Client: The site on this Rieske (2Fe-2S) protein from Paenibacillus mixes acidic, basic and aromatic side chains across strands and loops. How does a minibinder fit such a patchwork?

The target sequence is: MKRYLVAKSSDLPEGGRKLADVNGVQIGLFRLGEDYYAWRNMCPHMAAPACRGEVCGTRLPSMVYEYDYGMEGQVLRCPWHGWEFDLRTGRHLVDANVKLIGYKVETEQDQIYVWAP

The starting binder is: GTAEVKVIVSMKDGRPVLNYLRVVEGKRRVSRPFNGAPLLTIELRAKLPKSSPLFQRLMRMLDKGESELTEEEFRELVRKNLEYAEEKRLNQ

Predicted structure:
């Protein structure tokens, strides 16, 4: 495992993302509040570029005839087939056994690193 | 010394599993997602002594990607989270 510099925190605004090539693997780095999340740009369904998808909310479980929308800014929607993932955990919202491949993120002062092989 | 931790935990068949761990020491932070995540997550924040068995276990989990907590470890995180929340309230 090696540490790769991906971004400066000053260059990644709140709710922002940056795609980076980390040792031949494209990784999306996302900022949510105090946290950074790094996901491989590959949807497990069909290898779509998941990290190029919309960051949005989702319809929450509700009673029949209700519409309940939440998790704004916390959902990554795959651009090919609309699979929705919790951006904080990488889990598919419907089938929690399905997930994005994630990476350890380290920050030191204003430098943001991703750990990868 | 002490470190601040944030975890996202879910219960799978009564067992606590990590979905996310962040460790903060001054201006340095390390975080990672984990492979154990059904729905119904909770977020716990705590300040832990770096010498504590719980902190040392969390650092091993962060390094190796192990997601399953023992029930005792989860209960200690909950207690430490309650202490953390009370400490923040009193210092405001």
């Amino acid at each position: 495992m090696k540490r790769y510099l991906v971004a400066k925190s000053s260059d990644l605004p709140e709710g922002g993302r940056k795609l980076a090539d980390v040792n031949g693997v494209q990784i999306g780095l996302f900022r949510l509040g105090e946290d950074y999340y790094a996901w491989r740009n590959m949807c497990p369904h069909m290898a779509a570029p998941a990290c190029r998808g919309e960051v949005c909310g989702t319809r929450l479980p509700s009673m029949v005839y209700e519409y309940d929308y939440g998790m704004e800014g916390q959902v990554l929607r795959c651009p090919w087939h609309g699979w929705e993932f919790d951006l904080r955990t990488g889990r598919h919202l419907v089938d929690a056994n399905v997930k994005l491949i994630g990476y350890k993120v380290e920050t030191e002062q204003d430098q943001i690193y991703v750990w990868a092989p | 010394g002490t470190a601040e931790v944030k975890v996202i935990v879910s219960m799978k068949d009564g067992r606590p599993v990590l979905n996310y761990l962040r460790v903060v020491e001054g201006k340095r932070r390390v975080s990672r997602p984990f492979n154990g995540a059904p729905l119904l997550t909770i977020e716990l924040r705590a300040k832990l002594p770096k010498s504590s068995p719980l902190f040392q276990r969390l650092m091993r989990m962060l390094d190796k990607g192990e997601s399953e907590l023992t029930e005792e470890e989860f209960r200690e995180l909950v207690r430490k989270n309650l202490e953390y929340a009370e400490e923040k309230r009193l210092n405001q």

Consultant: Initially, its third strand pairs with the target backbone at V105 and T107, while its first and second strands bring positive charges to target D35. All structures and binding effects here are predictions from computer-built interfaces, not measurements. Each step is compared with the incumbent, the best design so far.

Client: What does P38->F do?

Consultant: It is predicted to be neutral, and the incumbent stays. This loop proline only grazes target A96, and phenylalanine does the same, so the larger ring finds no extra grip.

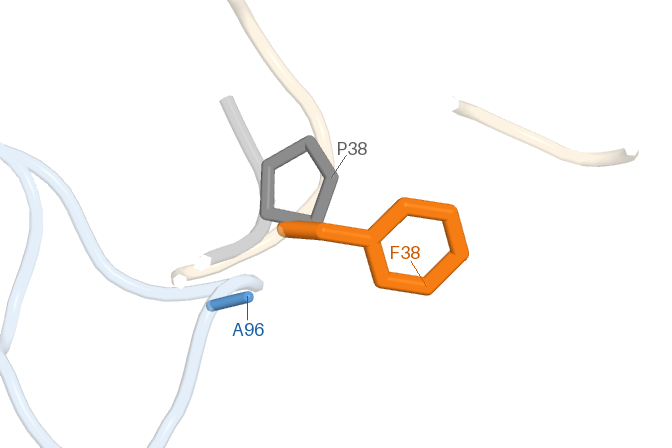
P38->F beside target A96, with the old side chain gray, the new one orange and target residues blue. Dashes in these pictures mark polar contacts in a single prediction; the description keeps to bonds found in a majority of the models.

Client: And F34->M, in the same loop?

Consultant: The prediction is about level, so it is not kept. Phenylalanine brushes target T89 and R91, whereas methionine makes no lasting contact, and binder N35 stops resting against target K99. These contacts seem to contribute little.

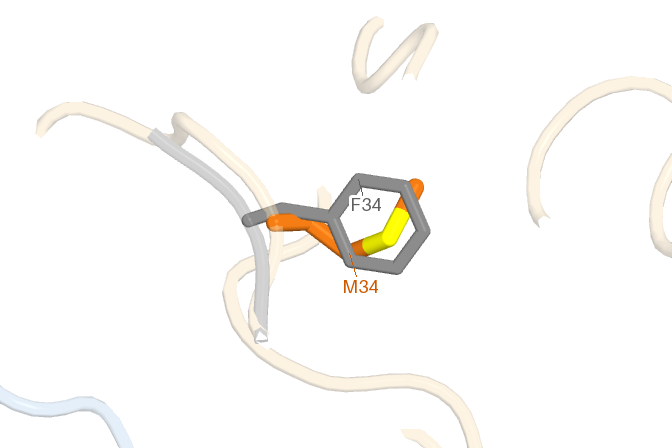
F34->M, with no target residue close enough to be drawn.

Client: What about Y20->H + R22->K, on the second strand?

Consultant: The pair is predicted to be beneficial and becomes the incumbent. Tyrosine lies against target D35 and Y37 and hydrogen-bonds to D35; histidine keeps only the Y37 contact. Arginine forms salt bridges with target E34 and D35; lysine keeps the one to D35.

Elsewhere, binder K6 gains a hydrogen bond to target Y37, I8 reaches target T89, and E43 pairs with target R88. Binder N35 loses its hold on target K99, and D63 its salt bridge to target K104. The smaller side chains may let the sheet settle better, but neither change can be credited alone.

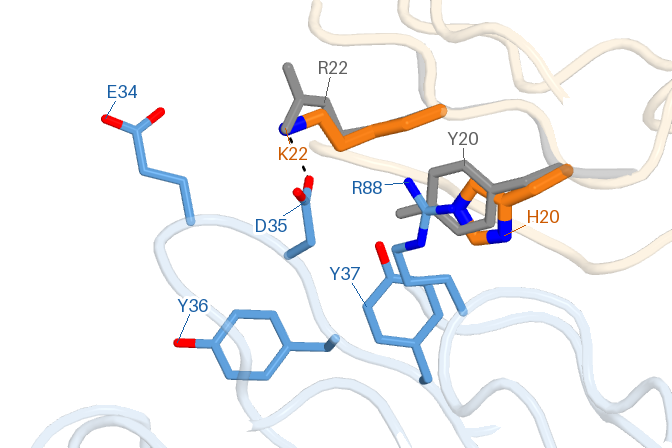
Y20->H + R22->K with target E34, D35, Y36, Y37 and R88.

Client: How does I8->P fare, on the first strand?

Consultant: It comes out far behind in the prediction and is dropped. Isoleucine rests against target R88 and T89; with proline, no reliable binding arrangement emerges. Proline lacks a backbone NH and fits poorly within strands, so it probably disturbs the sheet as well as removing a nonpolar contact.

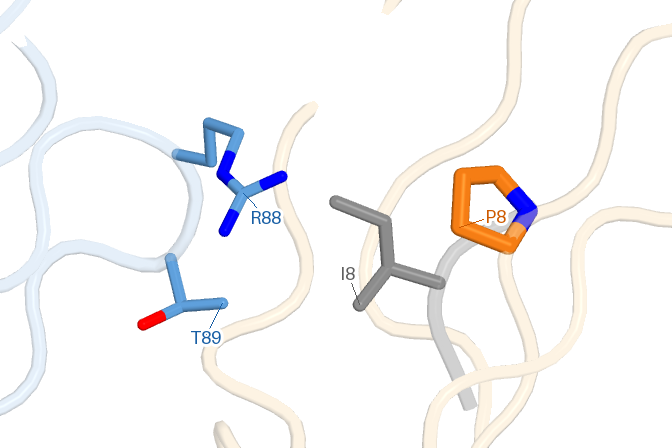
I8->P with target R88 and T89.

Client: What happens with R28->L + L62->D?

Consultant: This is predicted to be strongly deleterious, and the incumbent stands. Binder R28, on the third strand, forms salt bridges with target E106 and E108, while L62, in the first helix, leans on target K104. The variant cannot be placed with confidence. It removes both a matched charge and a nonpolar contact, and this step cannot separate their effects.

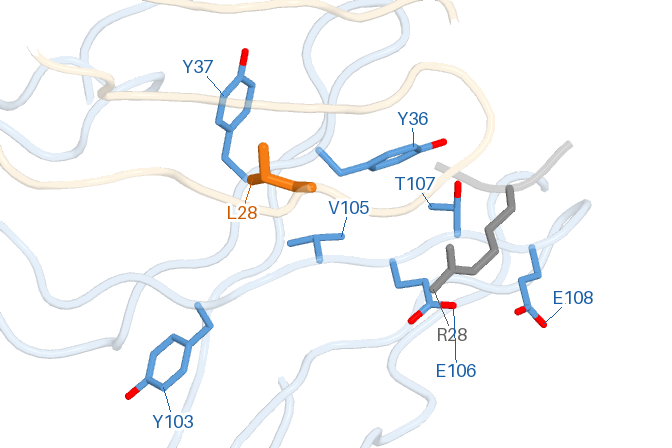
R28->L, with the variant laid onto the earlier design's pose, near target E106, T107 and E108.

Client: And R32->Q, on the third strand?

Consultant: The prediction puts it far behind, so arginine stays. R32 lies against target K104, and the glutamine variant has no dependable docking position. With both partners positive, the original contact presumably involves their hydrocarbon stems, but that modest contact hardly explains so large a drop.

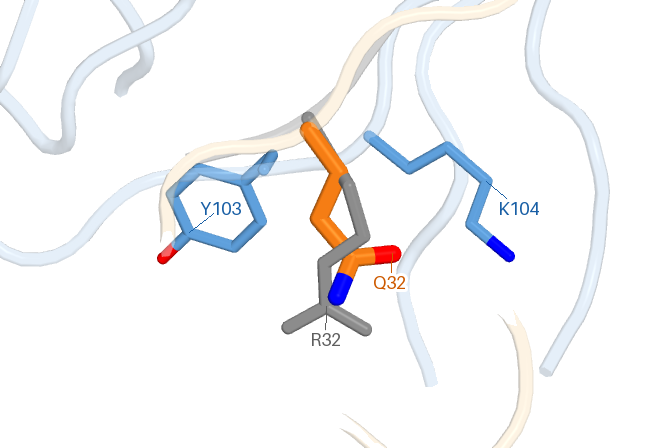
R32->Q with target Y103 and K104.

Client: What does L62->D do alone?

Consultant: It is predicted to be strongly deleterious and is discarded. Leucine's contact with target K104 gives way to an uncertain complex. An acid beside a lysine sounds attractive, but short, charged aspartate probably cannot replace leucine against the lysine's stem or within the binder's fold. This change suffices for a drop like the earlier pair's, leaving the effect of R28->L unknown.

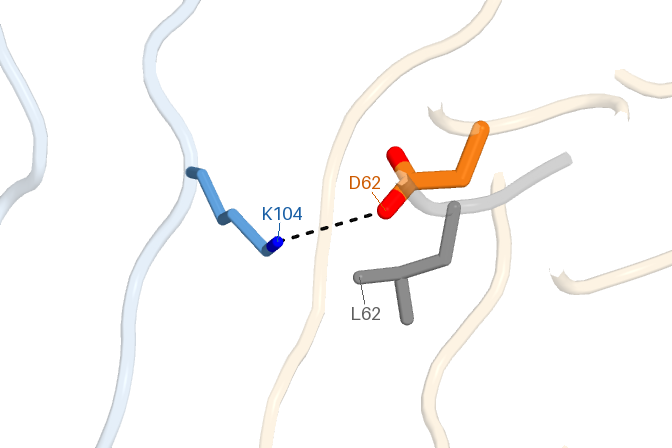
L62->D with target K104.

Client: How about R32->E + N35->Q?

Consultant: That variant falls far behind in the prediction and is not kept. In the incumbent, R32 rests on target K104, and binder N35 skims target R91 and K99. Afterwards, no convincing complex forms in the model. Offering K104 an opposite charge is not enough in this combination, though either change could be responsible.

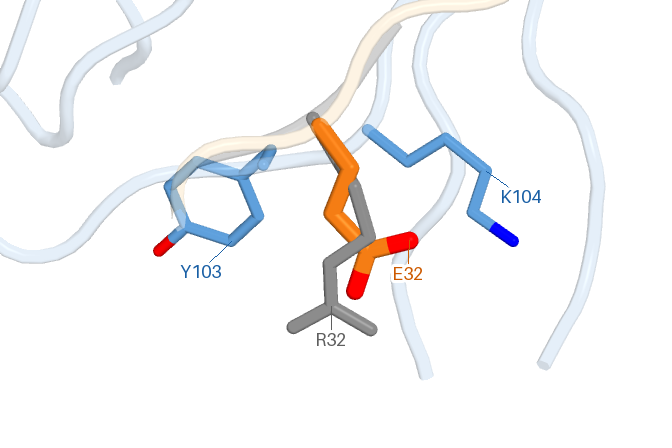
R32->E with target Y103 and K104.

Client: And K22->M + P33->L?

Consultant: A strongly deleterious effect is predicted, so both are dropped. K22 has its salt bridge to target D35, and P33, on the third strand, nestles against target W39 and G102. The variant's placement is unreliable. Methionine cannot supply the charge, and leucine may not fit where the compact proline ring does; either could explain the loss.

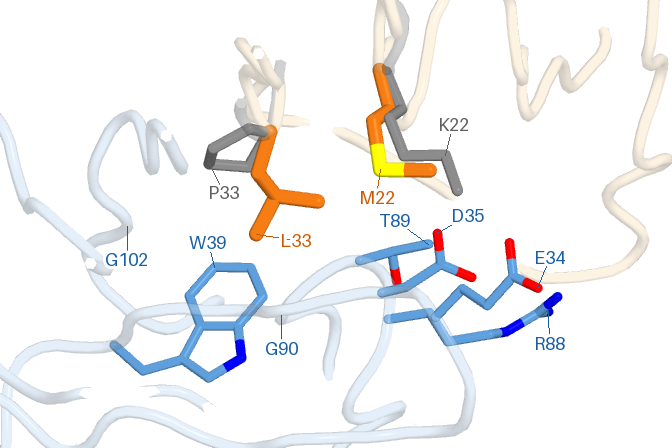
P33->L + K22->M, laid onto the earlier design's pose, with target E34, D35, W39 and G102.

Client: What about L62->Y?

Consultant: It comes out behind in the prediction, and leucine stays. Tyrosine still touches target K104, but binder V30 loses its contact with that lysine, and the positive charge of binder R32 sits close to it. Binder K22 gains a hydrogen bond to the backbone of target E34. The bulky ring may disturb the fit around K104 by more than that bond repays.

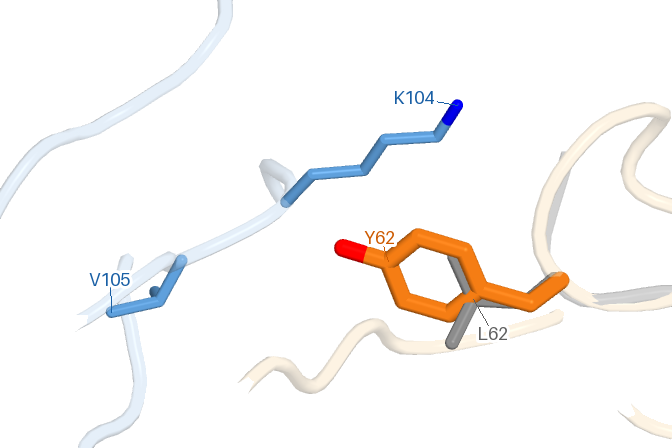
L62->Y with target K104 and V105.

Client: How does G36->Q + L62->E fare?

Consultant: It is predicted to be strongly deleterious, leaving the incumbent in place. The loop residue G36 makes a backbone hydrogen bond to target R91, and L62 contacts target K104; the variant has no trustworthy bound position. The result echoes aspartate at 62, but glutamine could also restrict a loop shape that glycine allows.

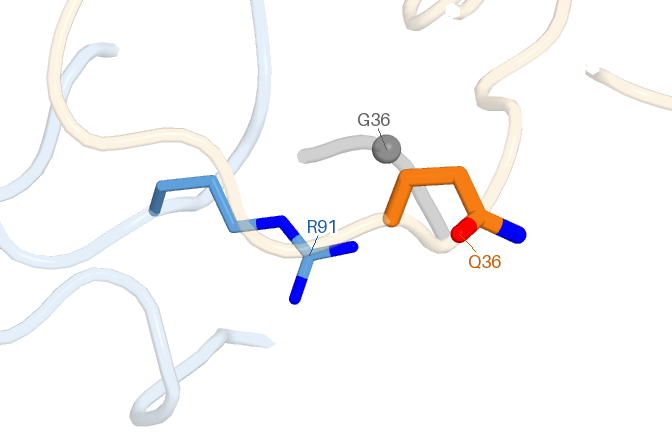
G36->Q with target R91.

Client: And P38->G + K64->E?

Consultant: This pair comes out ahead in the prediction and is carried forward. Proline, which in the incumbent sits against target A96, gives way to a glycine that just brushes it. Position 64, in the first helix, has no persistent target contact with either side chain. Meanwhile, binder N35 gains a backbone hydrogen bond to target R91, and K22 bonds to the backbone of target E34. A freer loop may approach R91 more easily, or the charge reversal may help indirectly; the two are not separated.

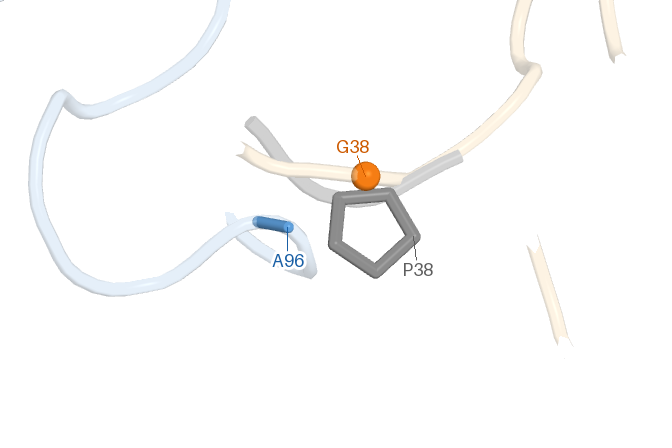
P38->G with target A96.

Client: What does K6->Y + N35->L do?

Consultant: The prediction places it far behind, so neither change survives. K6, on the first strand, has a salt bridge to target D35 and a hydrogen bond to target Y37; tyrosine keeps neither. Binder N35's backbone bond to target R91 gives way to a faint leucine contact with target K99. Binder G36 also loses its bond to R91, and K22 its bond to target E34.

New links appear, from binder R29 to target E34 and from the backbones of binder F34 and G38 to target K99 and R91 respectively, but they evidently do not compensate. Losing the lysine is a plausible cause, though it is not isolated.

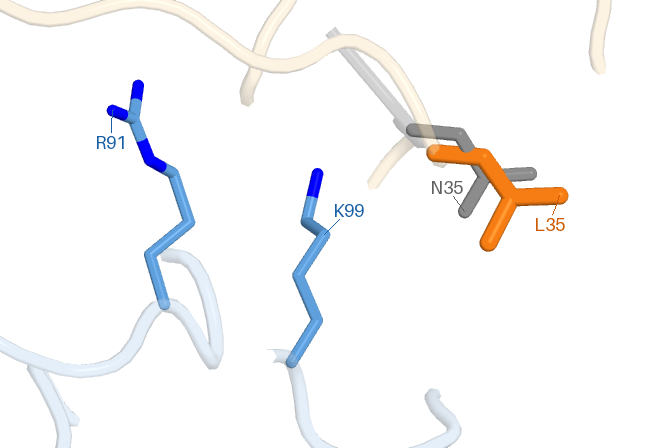
N35->L with target R91 and K99.

Client: What about T41->K?

Consultant: It is predicted to be deleterious and is set aside. This loop threonine lightly touches target R88, while lysine forms a salt bridge with target D86. The new contact does not explain the decline. Perhaps a positive charge near R88, or immobilizing a flexible side chain, costs more than the bridge returns.

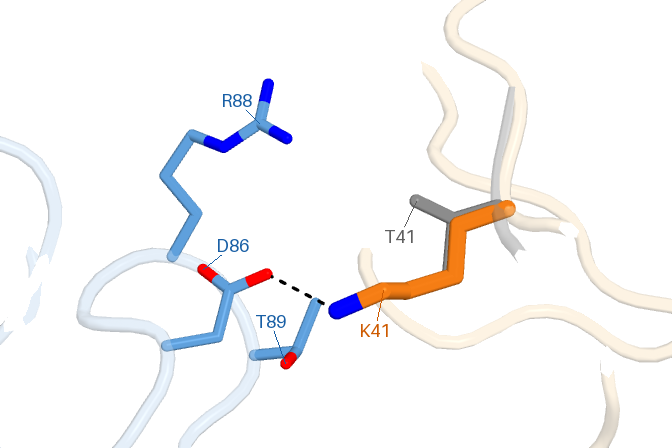
T41->K with target D86, R88 and T89.

Client: And R29->A, on the third strand?

Consultant: This change is predicted to be beneficial and joins the incumbent. Arginine and alanine make the same backbone hydrogen bond with target T107, and binder K27 now settles against target Q109. The position seems to work through its backbone, so trimming the side chain may let the strand's end lie closer.

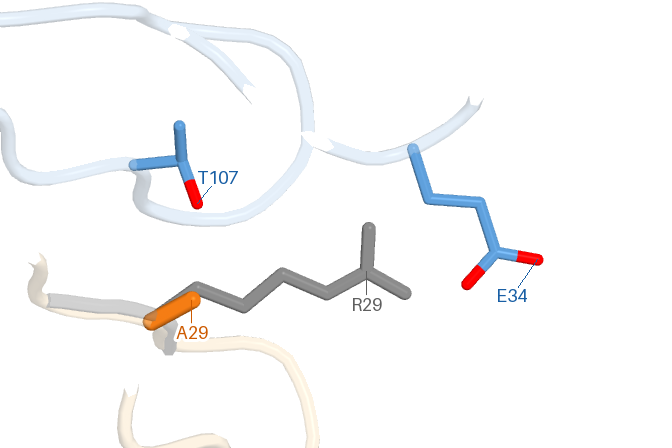
R29->A with target E34 and T107.

Client: How does N35->R + L62->N fare?

Consultant: It comes out behind in the prediction and is not adopted. Arginine preserves the backbone bond from position 35 to target R91, but asparagine at 62 loses leucine's contact with target K104. That fits a preference for leucine, although adding arginine near target R91 and K99 could also be unfavorable.

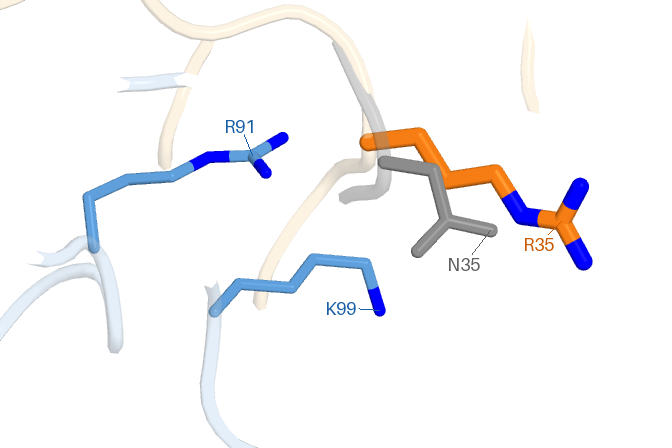
N35->R with target R91 and K99.

Client: What does R32->Q do on the present incumbent?

Consultant: Here it is predicted to be neutral, and arginine is retained. Glutamine lies against target K104 just as arginine does, although binder L62 loses its contact there. The same change is far behind before P38->G, K64->E and R29->A are in place, so its effect seems to depend on the background. The contacts do not show why.

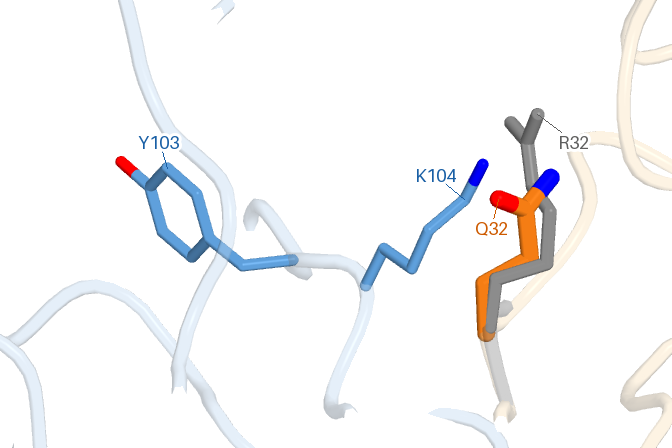
R32->Q with target Y103 and K104.

Client: Which design is best overall?

Consultant: The one carrying Y20->H + R22->K + R29->A + P38->G + K64->E. It comes out far ahead of the start in the prediction, with a confidently modelled interface.

Its sequence is: GTAEVKVIVSMKDGRPVLNHLKVVEGKRAVSRPFNGAGLLTIELRAKLPKSSPLFQRLMRMLDEGESELTEEEFRELVRKNLEYAEEKRLNQ

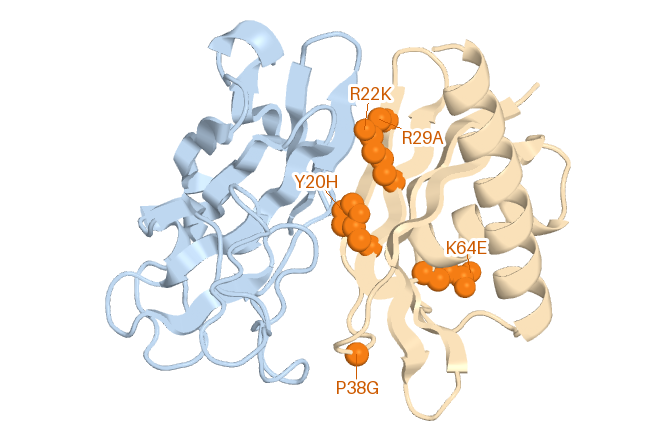
The whole final complex, with the target pale blue, the binder pale orange and side chains that differ from the start as orange spheres.

Client: So what does this target want from a binder?

Consultant: The predictions favor backbone pairing, from binder K27, A29 and S31 to target Q109, T107 and V105, with a small side chain at 29. A loop adds backbone bonds from binder 34 through 36 to target R91, and the best design has glycines at 36 and 38.

Around that framework, the favored design matches charges: binder K6 and K22 meet target D35, R28 meets target E106 and E108, and E43 meets target R88. Binder H20 rests on target Y37, I8 on target R88 and T89, and P33 on target W39 and G102. Several of these preferences rest only on paired changes or modelled contacts. Target K104 is surrounded by binder V30, R32 and L62, with leucine preferred to every replacement tried at 62.

The predictions argue against proline at 8, aspartate or tyrosine at 62, and lysine at 41, and they make replacing R32 a risk that depends on the rest of the design. Above all, they discourage assuming that an opposite charge or an extra salt bridge will help where the existing fit is good.